Biochemist: The target is the sulfur carrier subunit of molybdopterin synthase from a Rhodospirillaceae bacterium, and we have an 80-residue minibinder against it.

Target sequence: MKIRIKLVAHAGKPVAGIGSDGEGELYVPDGATVGDVMARLDVARETLTMTLVNDEVVRPALHDAHVLAAGDLLTVFPPIEGG

Starting binder: GSVVEDYLEIYEDNFRVKFVQGGVILEFERRGNTVRIFYRDEDIVRERIVDLSDPRIRLEVRETINALRKIYERRRRRRQ

Modelled complex:
């Protein structure tokens, strides 16, 4: 299935399928969770960041329980902890 | 149910933006050249104070506020 990605203020490593503006689409298996996509985006589990699906917050503790649907928009904000 | 403040009130060098949803709070408050970034999710509280003299920080703050504004605009359309 295809999902939409927005990496806000994309300061991380280049990600295939995601443009320099942090936007793009990913093809993921049916039944993929937010946690699965975050791992593919190389976001460490200990990294505190705000994550939204279709503009609704999915708290980090619920990432592995939130099953994505085709056409969902996953928005990932910059890490809250600064350098 | 959250209220998102998607406008910038500019007083010379200041602004405030607040995003609230599902018990999660993300706030930005600019005073002069510094921005306080506050995040809360239940017992998890983080605060970051950043300096806008760094152009990377300026871009990060701008893009984050833009993303919050777009979320607010999409929510408004759904309610109308």
């Amino acid at each position: 299935m295809k999902i939409r990605i927005k990496l806000v203020a994309h300061a991380g490593k280049p990600v295939a399928g995601i443009g320099s503006d942090g936007e793009g689409e990913l093809y993921v298996p049916d039944g993929a969770t937010v946690g699965d996509v975050m791992a593919r985006l190389d976001v460490a589990r200990e990294t505190l960041t705000m994550t939204l699906v279709n503009d609704e917050v999915v708290r980090p503790a619920l990432h592995d329980a939130h099953v994505l649907a085709a056409g969902d928009l996953l928005t990932v904000f910059p890490p809250i902890e600064g350098g | 149910g959250s209220v998102v403040e998607d406008y910038l009130e500019i007083y010379e060098d200041n602004f405030r933006v607040k995003f609230v949803q599902g018990g999660v709070i993300l706030e930005f408050e600019r005073r002069g050249n510094t921005v306080r970034i506050f995040y809360r999710d239940e017992d998890i509280v983080r605060e970051r104070i950043v300096d806008l003299s760094d152009p990377r920080i300026r871009l990060e703050v701008r893009e984050t506020i833009n993303a919050l504004r777009k979320i607010y605009e999409r929510r408004r359309r759904r309610r109308q």

Where does the binder sit?

Structural biologist: Its strands and helix cover the target's M50, L52 and F77, with neighboring loops and the C-terminal tail. Every structure and binding effect we discuss is predicted by a model, so none is an experimental result.

Biochemist: Each variant is compared with the parent, the best design so far. Take E to W at position 42, R to Y at 48, E to V at 60 and I to M at 71. Loop residue E42 pairs with target R59, and strand residue R48 touches target G82. On the helix, E60 meets target A9 and P78, and I71 meets target L52, D55 and F77.

Structural biologist: Predicted affinity falls. Y48 spreads along the target's tail, but the salt bridge and the contacts with target A9 and F77 from positions 60 and 71 go, perhaps outweighing that gain.

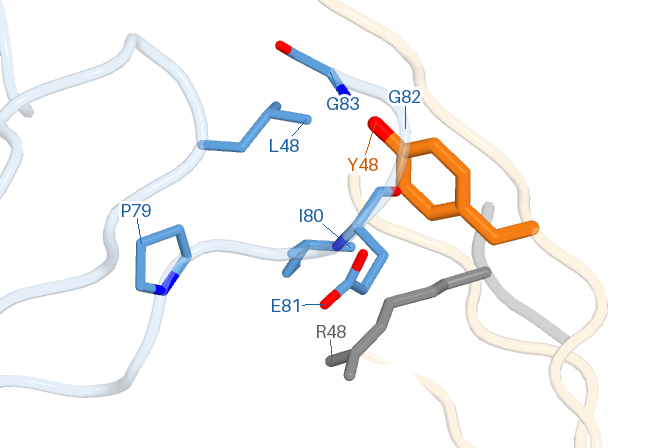
R to Y at position 48 near target L48 and P79 to G83, with the old side chain gray, the new one orange and target residues blue. Here and below, any dashes link polar atoms that lie close in one sampled model; the text goes by what most predictions agree on, which may be fewer bonds.

Biochemist: What about E to K at position 42, E to R at 60, I to N at 71 and R to N at 75? Helix residue R75 grazes target D55.

Structural biologist: This lowers predicted affinity. N75 hydrogen-bonds to target D55's backbone, but K42 probably repels target R59, and polar N71 loses target F77.

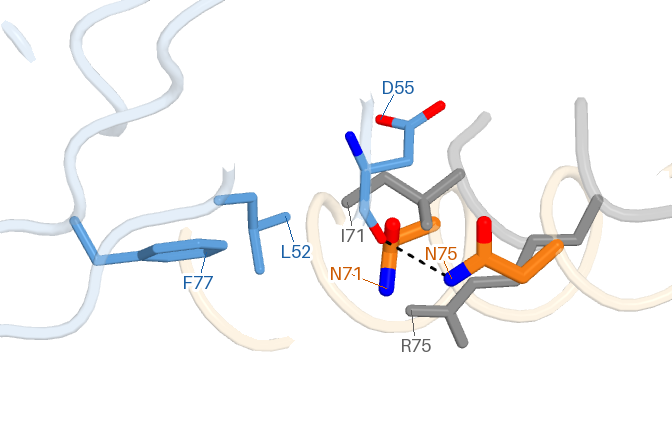
I to N at position 71 and R to N at 75, with target L52, D55 and F77.

Biochemist: And I to W at position 44, R to T at 48 and R to Y at 78? Loop residue I44 rests on target L48; helix residue R78 skims target N54 and D55.

Structural biologist: Predicted affinity holds about level, so the parent stays. W44 keeps target L48, T48 meets target E81, and binder D43 replaces D41 in pairing with target R59. These edges seem tolerant.

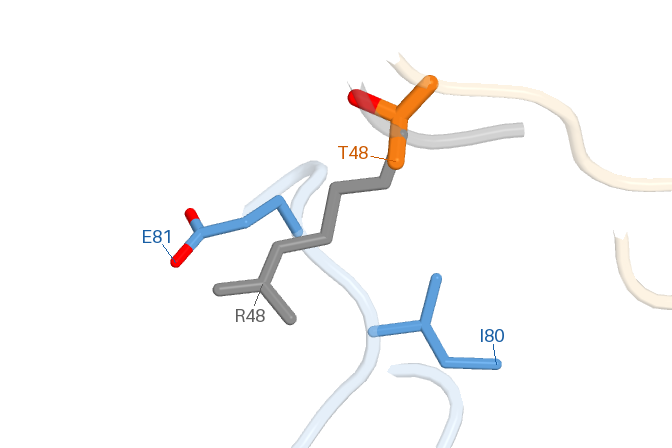
R to T at position 48 near target I80 and E81, with the old binder overlaid on the new pose.

Biochemist: On the helix, try E to D at position 63, A to G at 67 and L to F at 68. E63 touches target A9, A67 target V8 and F77, and L68 target F77.

Structural biologist: Predicted affinity falls sharply, with no reliable pose. Glycine may loosen the helix, and phenylalanine may crowd target F77.

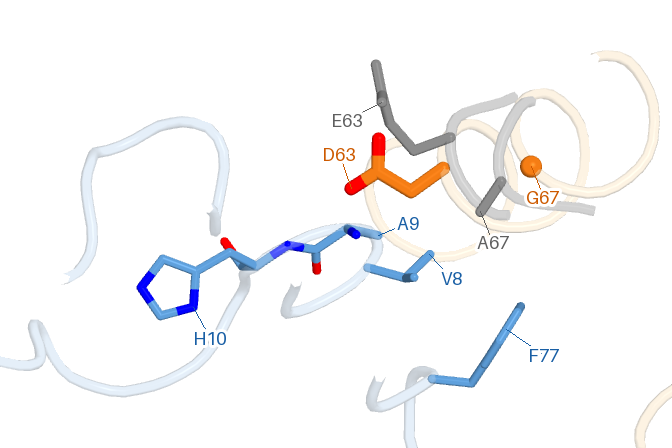
A to G at position 67 and E to D at 63, overlaid on the earlier pose beside target V8, A9, H10 and F77.

Biochemist: Consider L to F at position 26, Y to V at 39, I to T at 44 and L to P at 68. From the strands, L26 contacts target M50, and Y39 spans target L48, M50 and I80.

Structural biologist: There is a large fall in predicted affinity, and the model cannot place the binder confidently. Proline mid-helix is one suspect, since it breaks backbone hydrogen bonding.

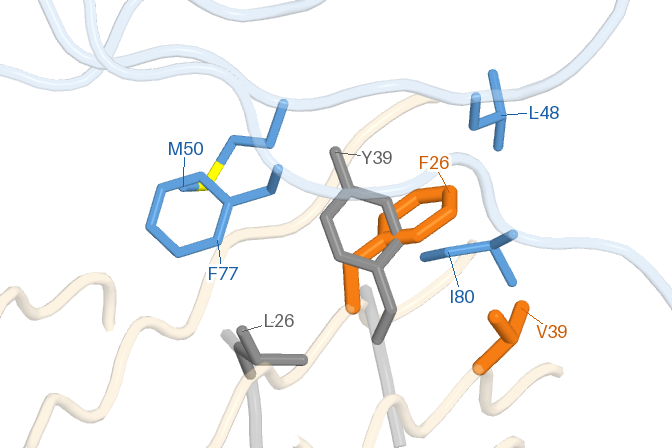
Y to V at position 39 and L to F at 26, with target L48, M50, F77 and I80.

Biochemist: How about V to D at position 24, Y to N at 39 and R to F at 74? Strand residue V24 covers target M50 and V57; helix residue R74 pairs with target D55.

Structural biologist: Predicted affinity falls steeply, leaving the pose uncertain. Polar groups would face a greasy patch, and phenylalanine cannot make a salt bridge.

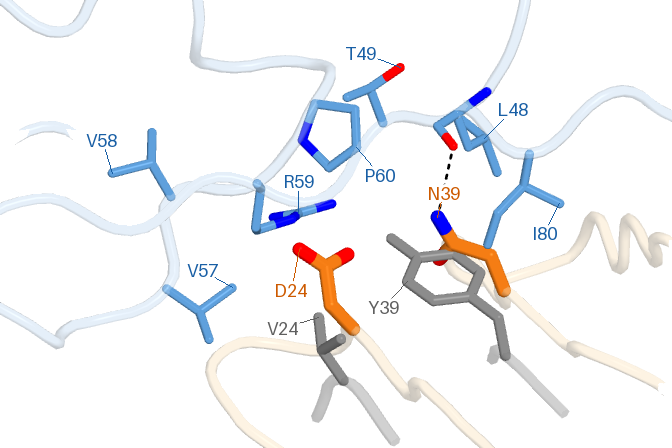
Y to N at position 39 and V to D at 24, near target L48, T49, V57, R59 and I80.

Biochemist: Take F to M at position 19, Q to R at 21, E to D at 42 and L to I at 68. On one strand, F19 lies against target M50 and V57, while Q21 hydrogen-bonds to the backbone of target D55 and V57.

Structural biologist: Predicted affinity falls. D42 and I68 keep their partners, but M19 loses target V57 and R21 loses its hydrogen bond there. A looser grip on that loop may be responsible.

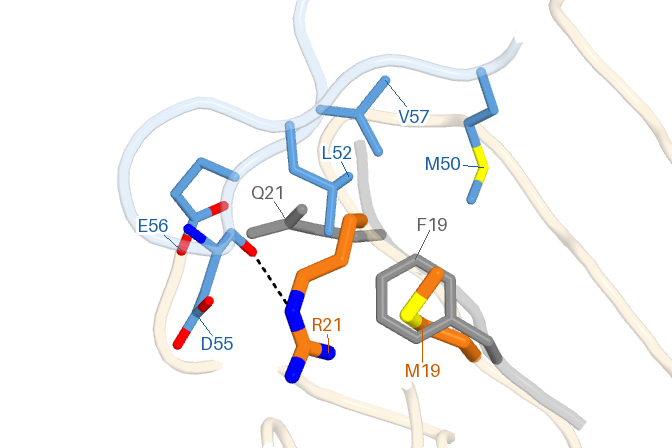
Q to R at position 21 and F to M at 19, with target M50, L52 and D55 to V57.

Biochemist: What of Q to H at position 21, Y to V at 39, R to V at 48 and E to V at 60?

Structural biologist: Predicted affinity falls a long way. H21 hydrogen-bonds to target E56 and V57, but V39 misses target M50, and binder F19 and R46 each lose a contact. Thinner packing could contribute.

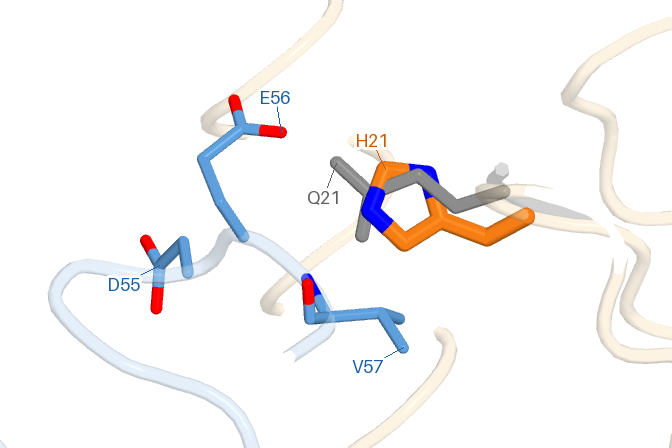
Q to H at position 21, with target D55, E56 and V57.

Biochemist: Try Q to A at position 21, Y to L at 39 and R to S at 46. Strand residue R46 lies along target L48 and I80.

Structural biologist: The fall in predicted affinity is large, and no dependable pose emerges. Shrinking these side chains together may remove too much surface.

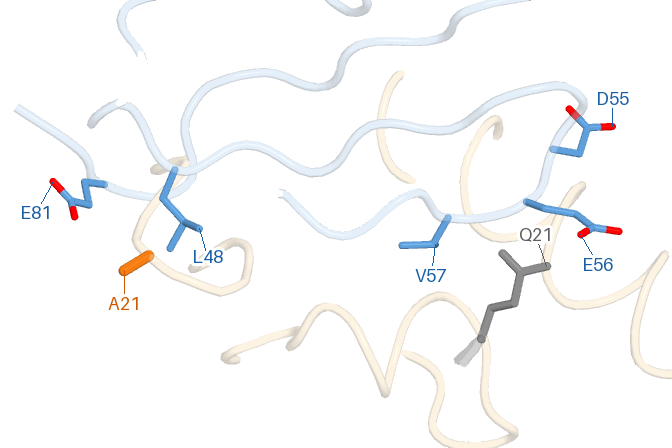
Q to A at position 21, overlaid on the earlier pose near target D55, E56 and V57.

Biochemist: And V to L at position 24, D to W at 41, T to V at 64 and L to F at 68? Loop residue D41 pairs with target R59; helix residue T64 touches target F77.

Structural biologist: Predicted affinity falls heavily, without a trustworthy pose. Added bulk and a lost charge pair are plausible causes, though I cannot separate them.

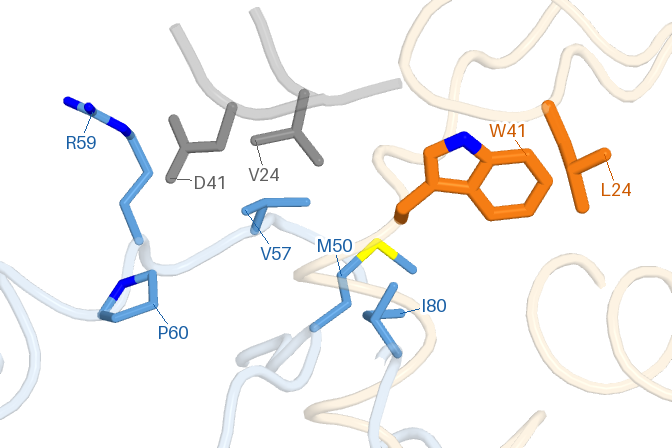
D to W at position 41 and V to L at 24, overlaid on the earlier pose near target M50, V57, R59 and P60.

Biochemist: Consider D to G at position 13, E to P at 42, E to Q at 60 and R to W at 75. D13 sits in a loop with no lasting target contact.

Structural biologist: Predicted affinity is essentially unchanged, and the parent stands. Q60 reaches target I80 and hydrogen-bonds to target E81's backbone, while binder Y39 and I44 lose contacts. Gains and losses may cancel.

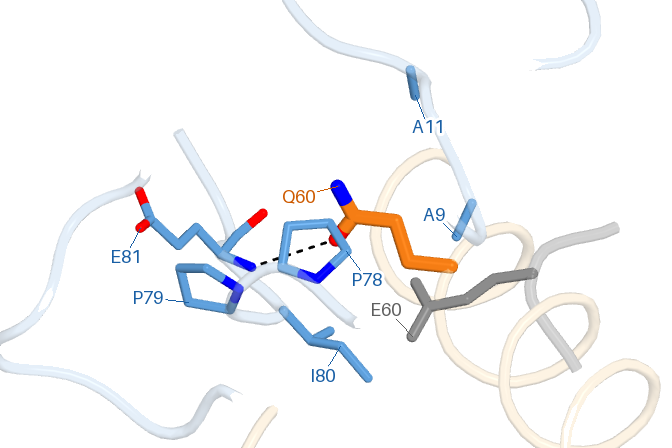
E to Q at position 60, with target A9, A11 and P78 to E81.

Biochemist: What about Q to A at position 21, Y to L at 39, N to D at 66 and R to Y at 75? Helix residue N66 has no steady partner.

Structural biologist: Predicted affinity falls. The binder shifts, L39 retains only target L48, and A21 just brushes target V57. The shift may cost more than its new contacts return.

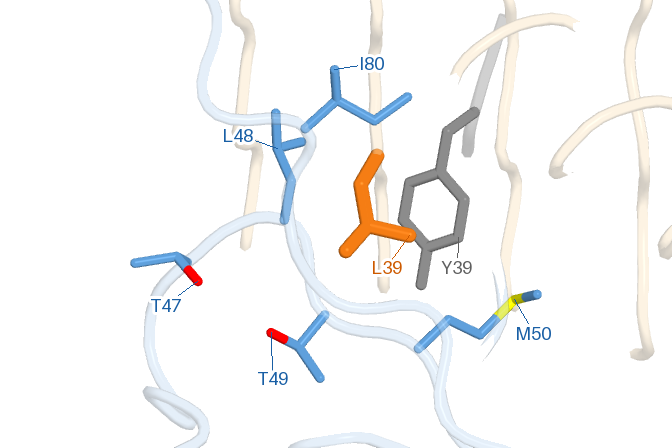
Y to L at position 39, with target T47 to M50 and I80.

Biochemist: Take F to L at position 19, E to D at 60, E to L at 63 and I to D at 71.

Structural biologist: Predicted affinity falls sharply, and the placement is unreliable. D71 would put a negative charge beside target D55 and hydrophobic L52 and F77, probably an uncomfortable setting.

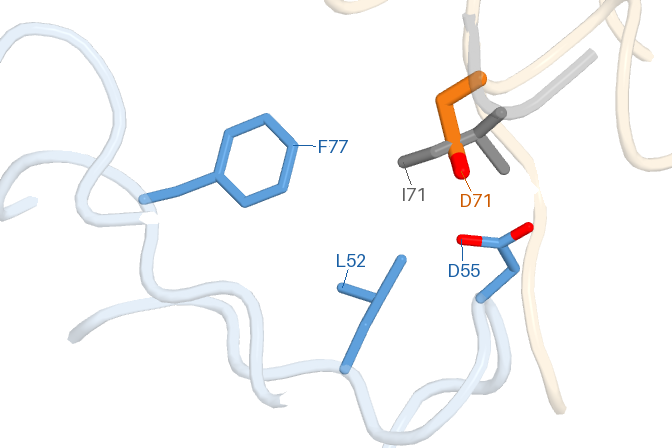
I to D at position 71, overlaid on the earlier pose beside target L52, D55 and F77.

Biochemist: And E to K at position 42, E to L at 63 and L to K at 68?

Structural biologist: A steep fall in predicted affinity comes with an unresolved pose. K68 might bury a charge against target F77, while K42 would face positive target R59.

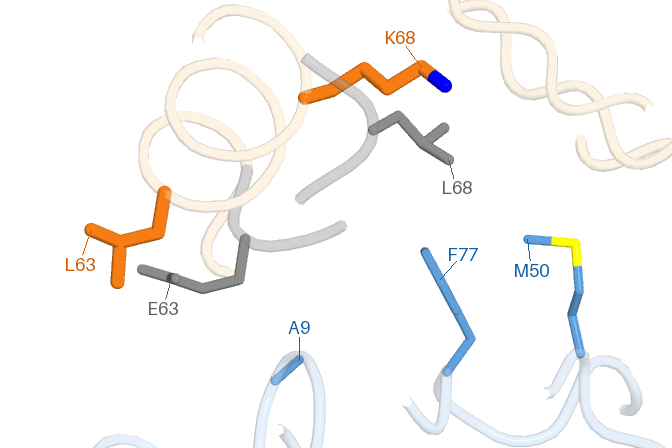
E to L at position 63 and L to K at 68, overlaid on the earlier pose near target A9, M50 and F77.

Biochemist: Try Y to L at position 39, E to Q at 60 and T to Q at 64. The old residues touch, respectively, the target's patch around M50, its A9 and P78, and its F77.

Structural biologist: Predicted affinity rises, and this becomes the parent. Q64 hydrogen-bonds to the backbone of target V8 and P78 while lying against V8, F77 and I80. Q60 bonds to target E81's backbone, L39 meets target L48 and T49, and binder I37, I57 and V61 engage the tail. Glutamine's reach and amide plausibly suit this exposed backbone. Q64 is the swap we haven't seen before, but it isn't tested alone.

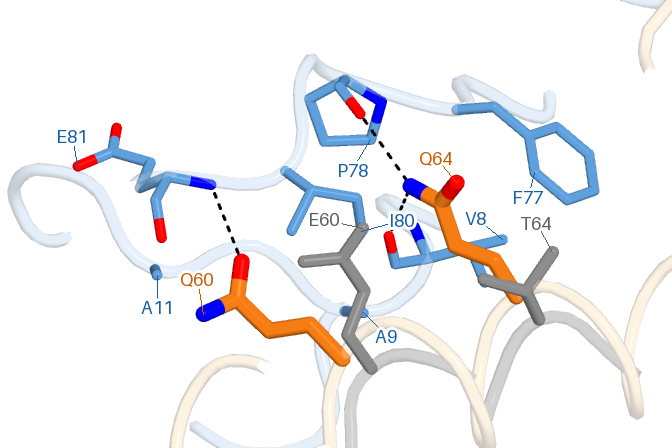
T to Q at position 64 and E to Q at 60, with target V8, A9, F77, P78, I80 and E81.

Biochemist: From that parent, take Q to A at position 21, F to T at 38, D to E at 43 and S to R at 53. Q21 still bonds to the target's backbone, strand residue F38 grazes target L48, and loop residues D43 and S53 lack steady contacts.

Structural biologist: Up goes predicted affinity, so these swaps carry forward too. The new side chains hardly touch the target, and binder D41's salt bridge disappears. However, binder I44 gains target P60, and binder R46 hydrogen-bonds to target R45's backbone. The sheet may settle better, but the contacts don't identify which swap helps.

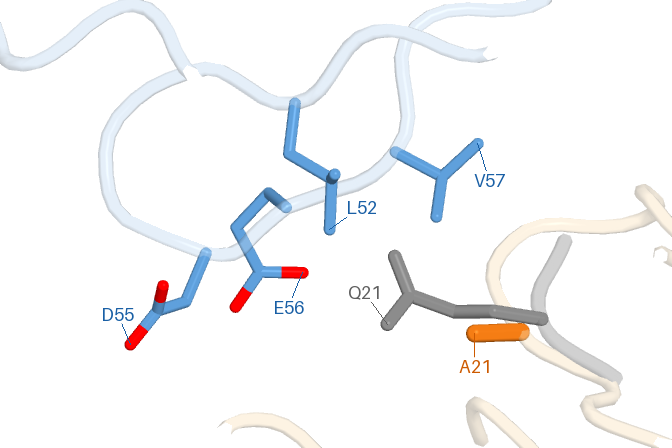
Q to A at position 21, with target L52 and D55 to V57.

Biochemist: How about F to Y at position 19, L to Y at 39 and V to I at 61? F19 now touches target M50, L39 target L48, T49 and M50, and helix residue V61 target I80.

Structural biologist: Predicted affinity falls. Y39 trades target T49 for P60, and binder R46 and Q64 lose backbone hydrogen bonds. In this parent, the ring may push its neighbors out of position.

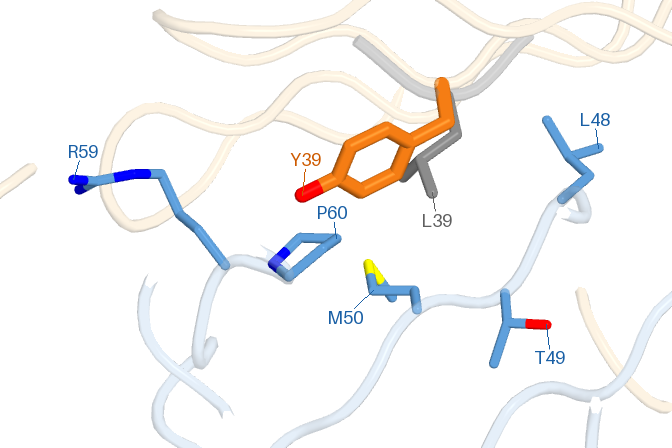
L to Y at position 39, with target L48 to M50, R59 and P60.

Biochemist: Consider T to V at position 38, L to E at 39 and E to L at 47. Strand residues T38 and E47 only skim target L48.

Structural biologist: This variant's predicted affinity falls. E39 keeps only target L48, and binder R46 loses its bond to target R45. A carboxylate probably suits this hydrophobic patch poorly.

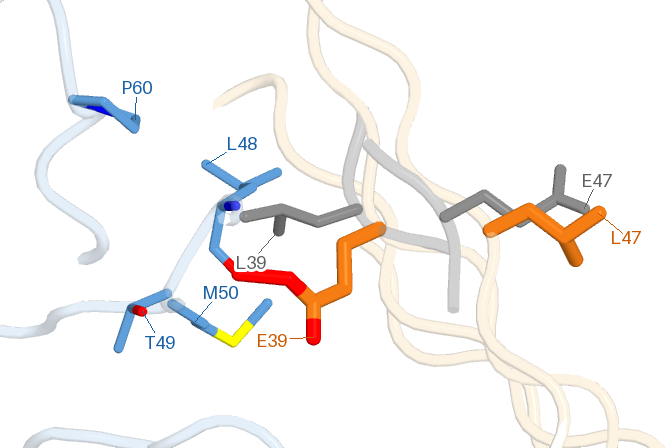
L to E at position 39 and E to L at 47, with target L48 to M50 and P60.

Biochemist: And F to D at position 19, L to W at 39 and E to F at 43? E43 brushes target R59 and A61.

Structural biologist: The result is a fall in predicted affinity. W39 reaches target P60 but misses T49, position 19 and binder L26 lose target M50, and binder R46 again loses target R45. Bulk at 39 and charge at 19 could both contribute.

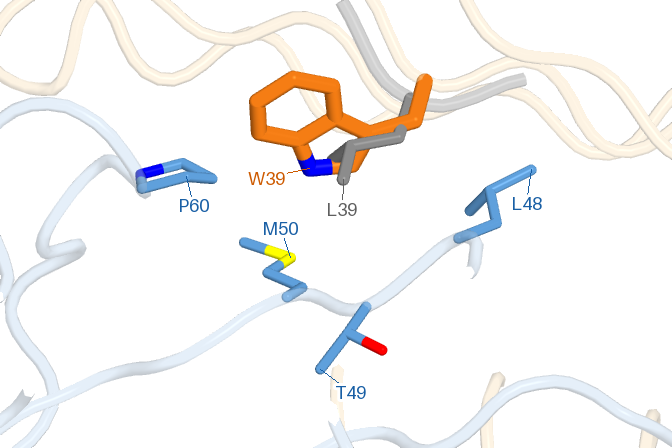
L to W at position 39, with target L48 to M50 and P60.

Biochemist: Which design comes out best overall?

Structural biologist: The one carrying A21, T38, L39, E43, R53, Q60 and Q64. Its predicted affinity is far above the start's, and its modelled interface is confident.

Final binder: GSVVEDYLEIYEDNFRVKFVAGGVILEFERRGNTVRITLRDEEIVRERIVDLRDPRIRLQVREQINALRKIYERRRRRRQ

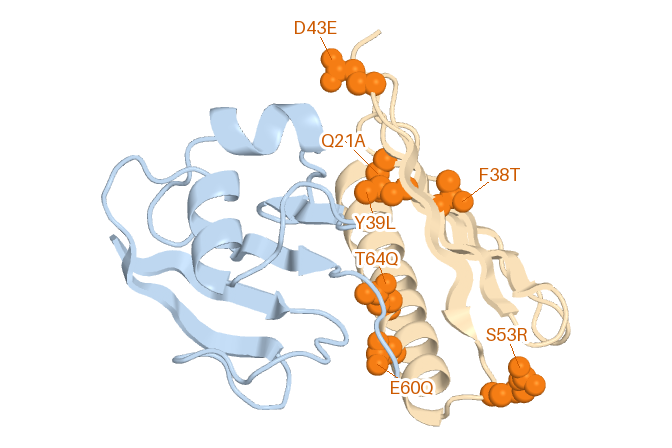
The final complex, with the target pale blue, the binder pale orange and side chains that differ from the start as orange spheres.

Biochemist: So what does this target want from a binder?

Structural biologist: The predictions favor a hydrophobic center edged with hydrogen bonds to the target's backbone. Binder F19, V24, L26, I37 and L39 cover target L48, M50 and V57, while A67, L68 and I71 surround target F77. Glutamines at binder positions 60 and 64 bond to the backbone of target V8, P78 and E81, with binder I57 and V61 against target I80. Binder R46 holds the backbone of target R45 and T47, and binder R74, R75 and R78 complement acidic target D55 and E56.

Because the swaps come in groups, individual preferences remain inferences. The predictions argue against charges in the hydrophobic center, glycine or proline in the contact helix, and lysine facing target R59. Once the glutamines are in place, they favor leucine over aromatic rings at binder position 39.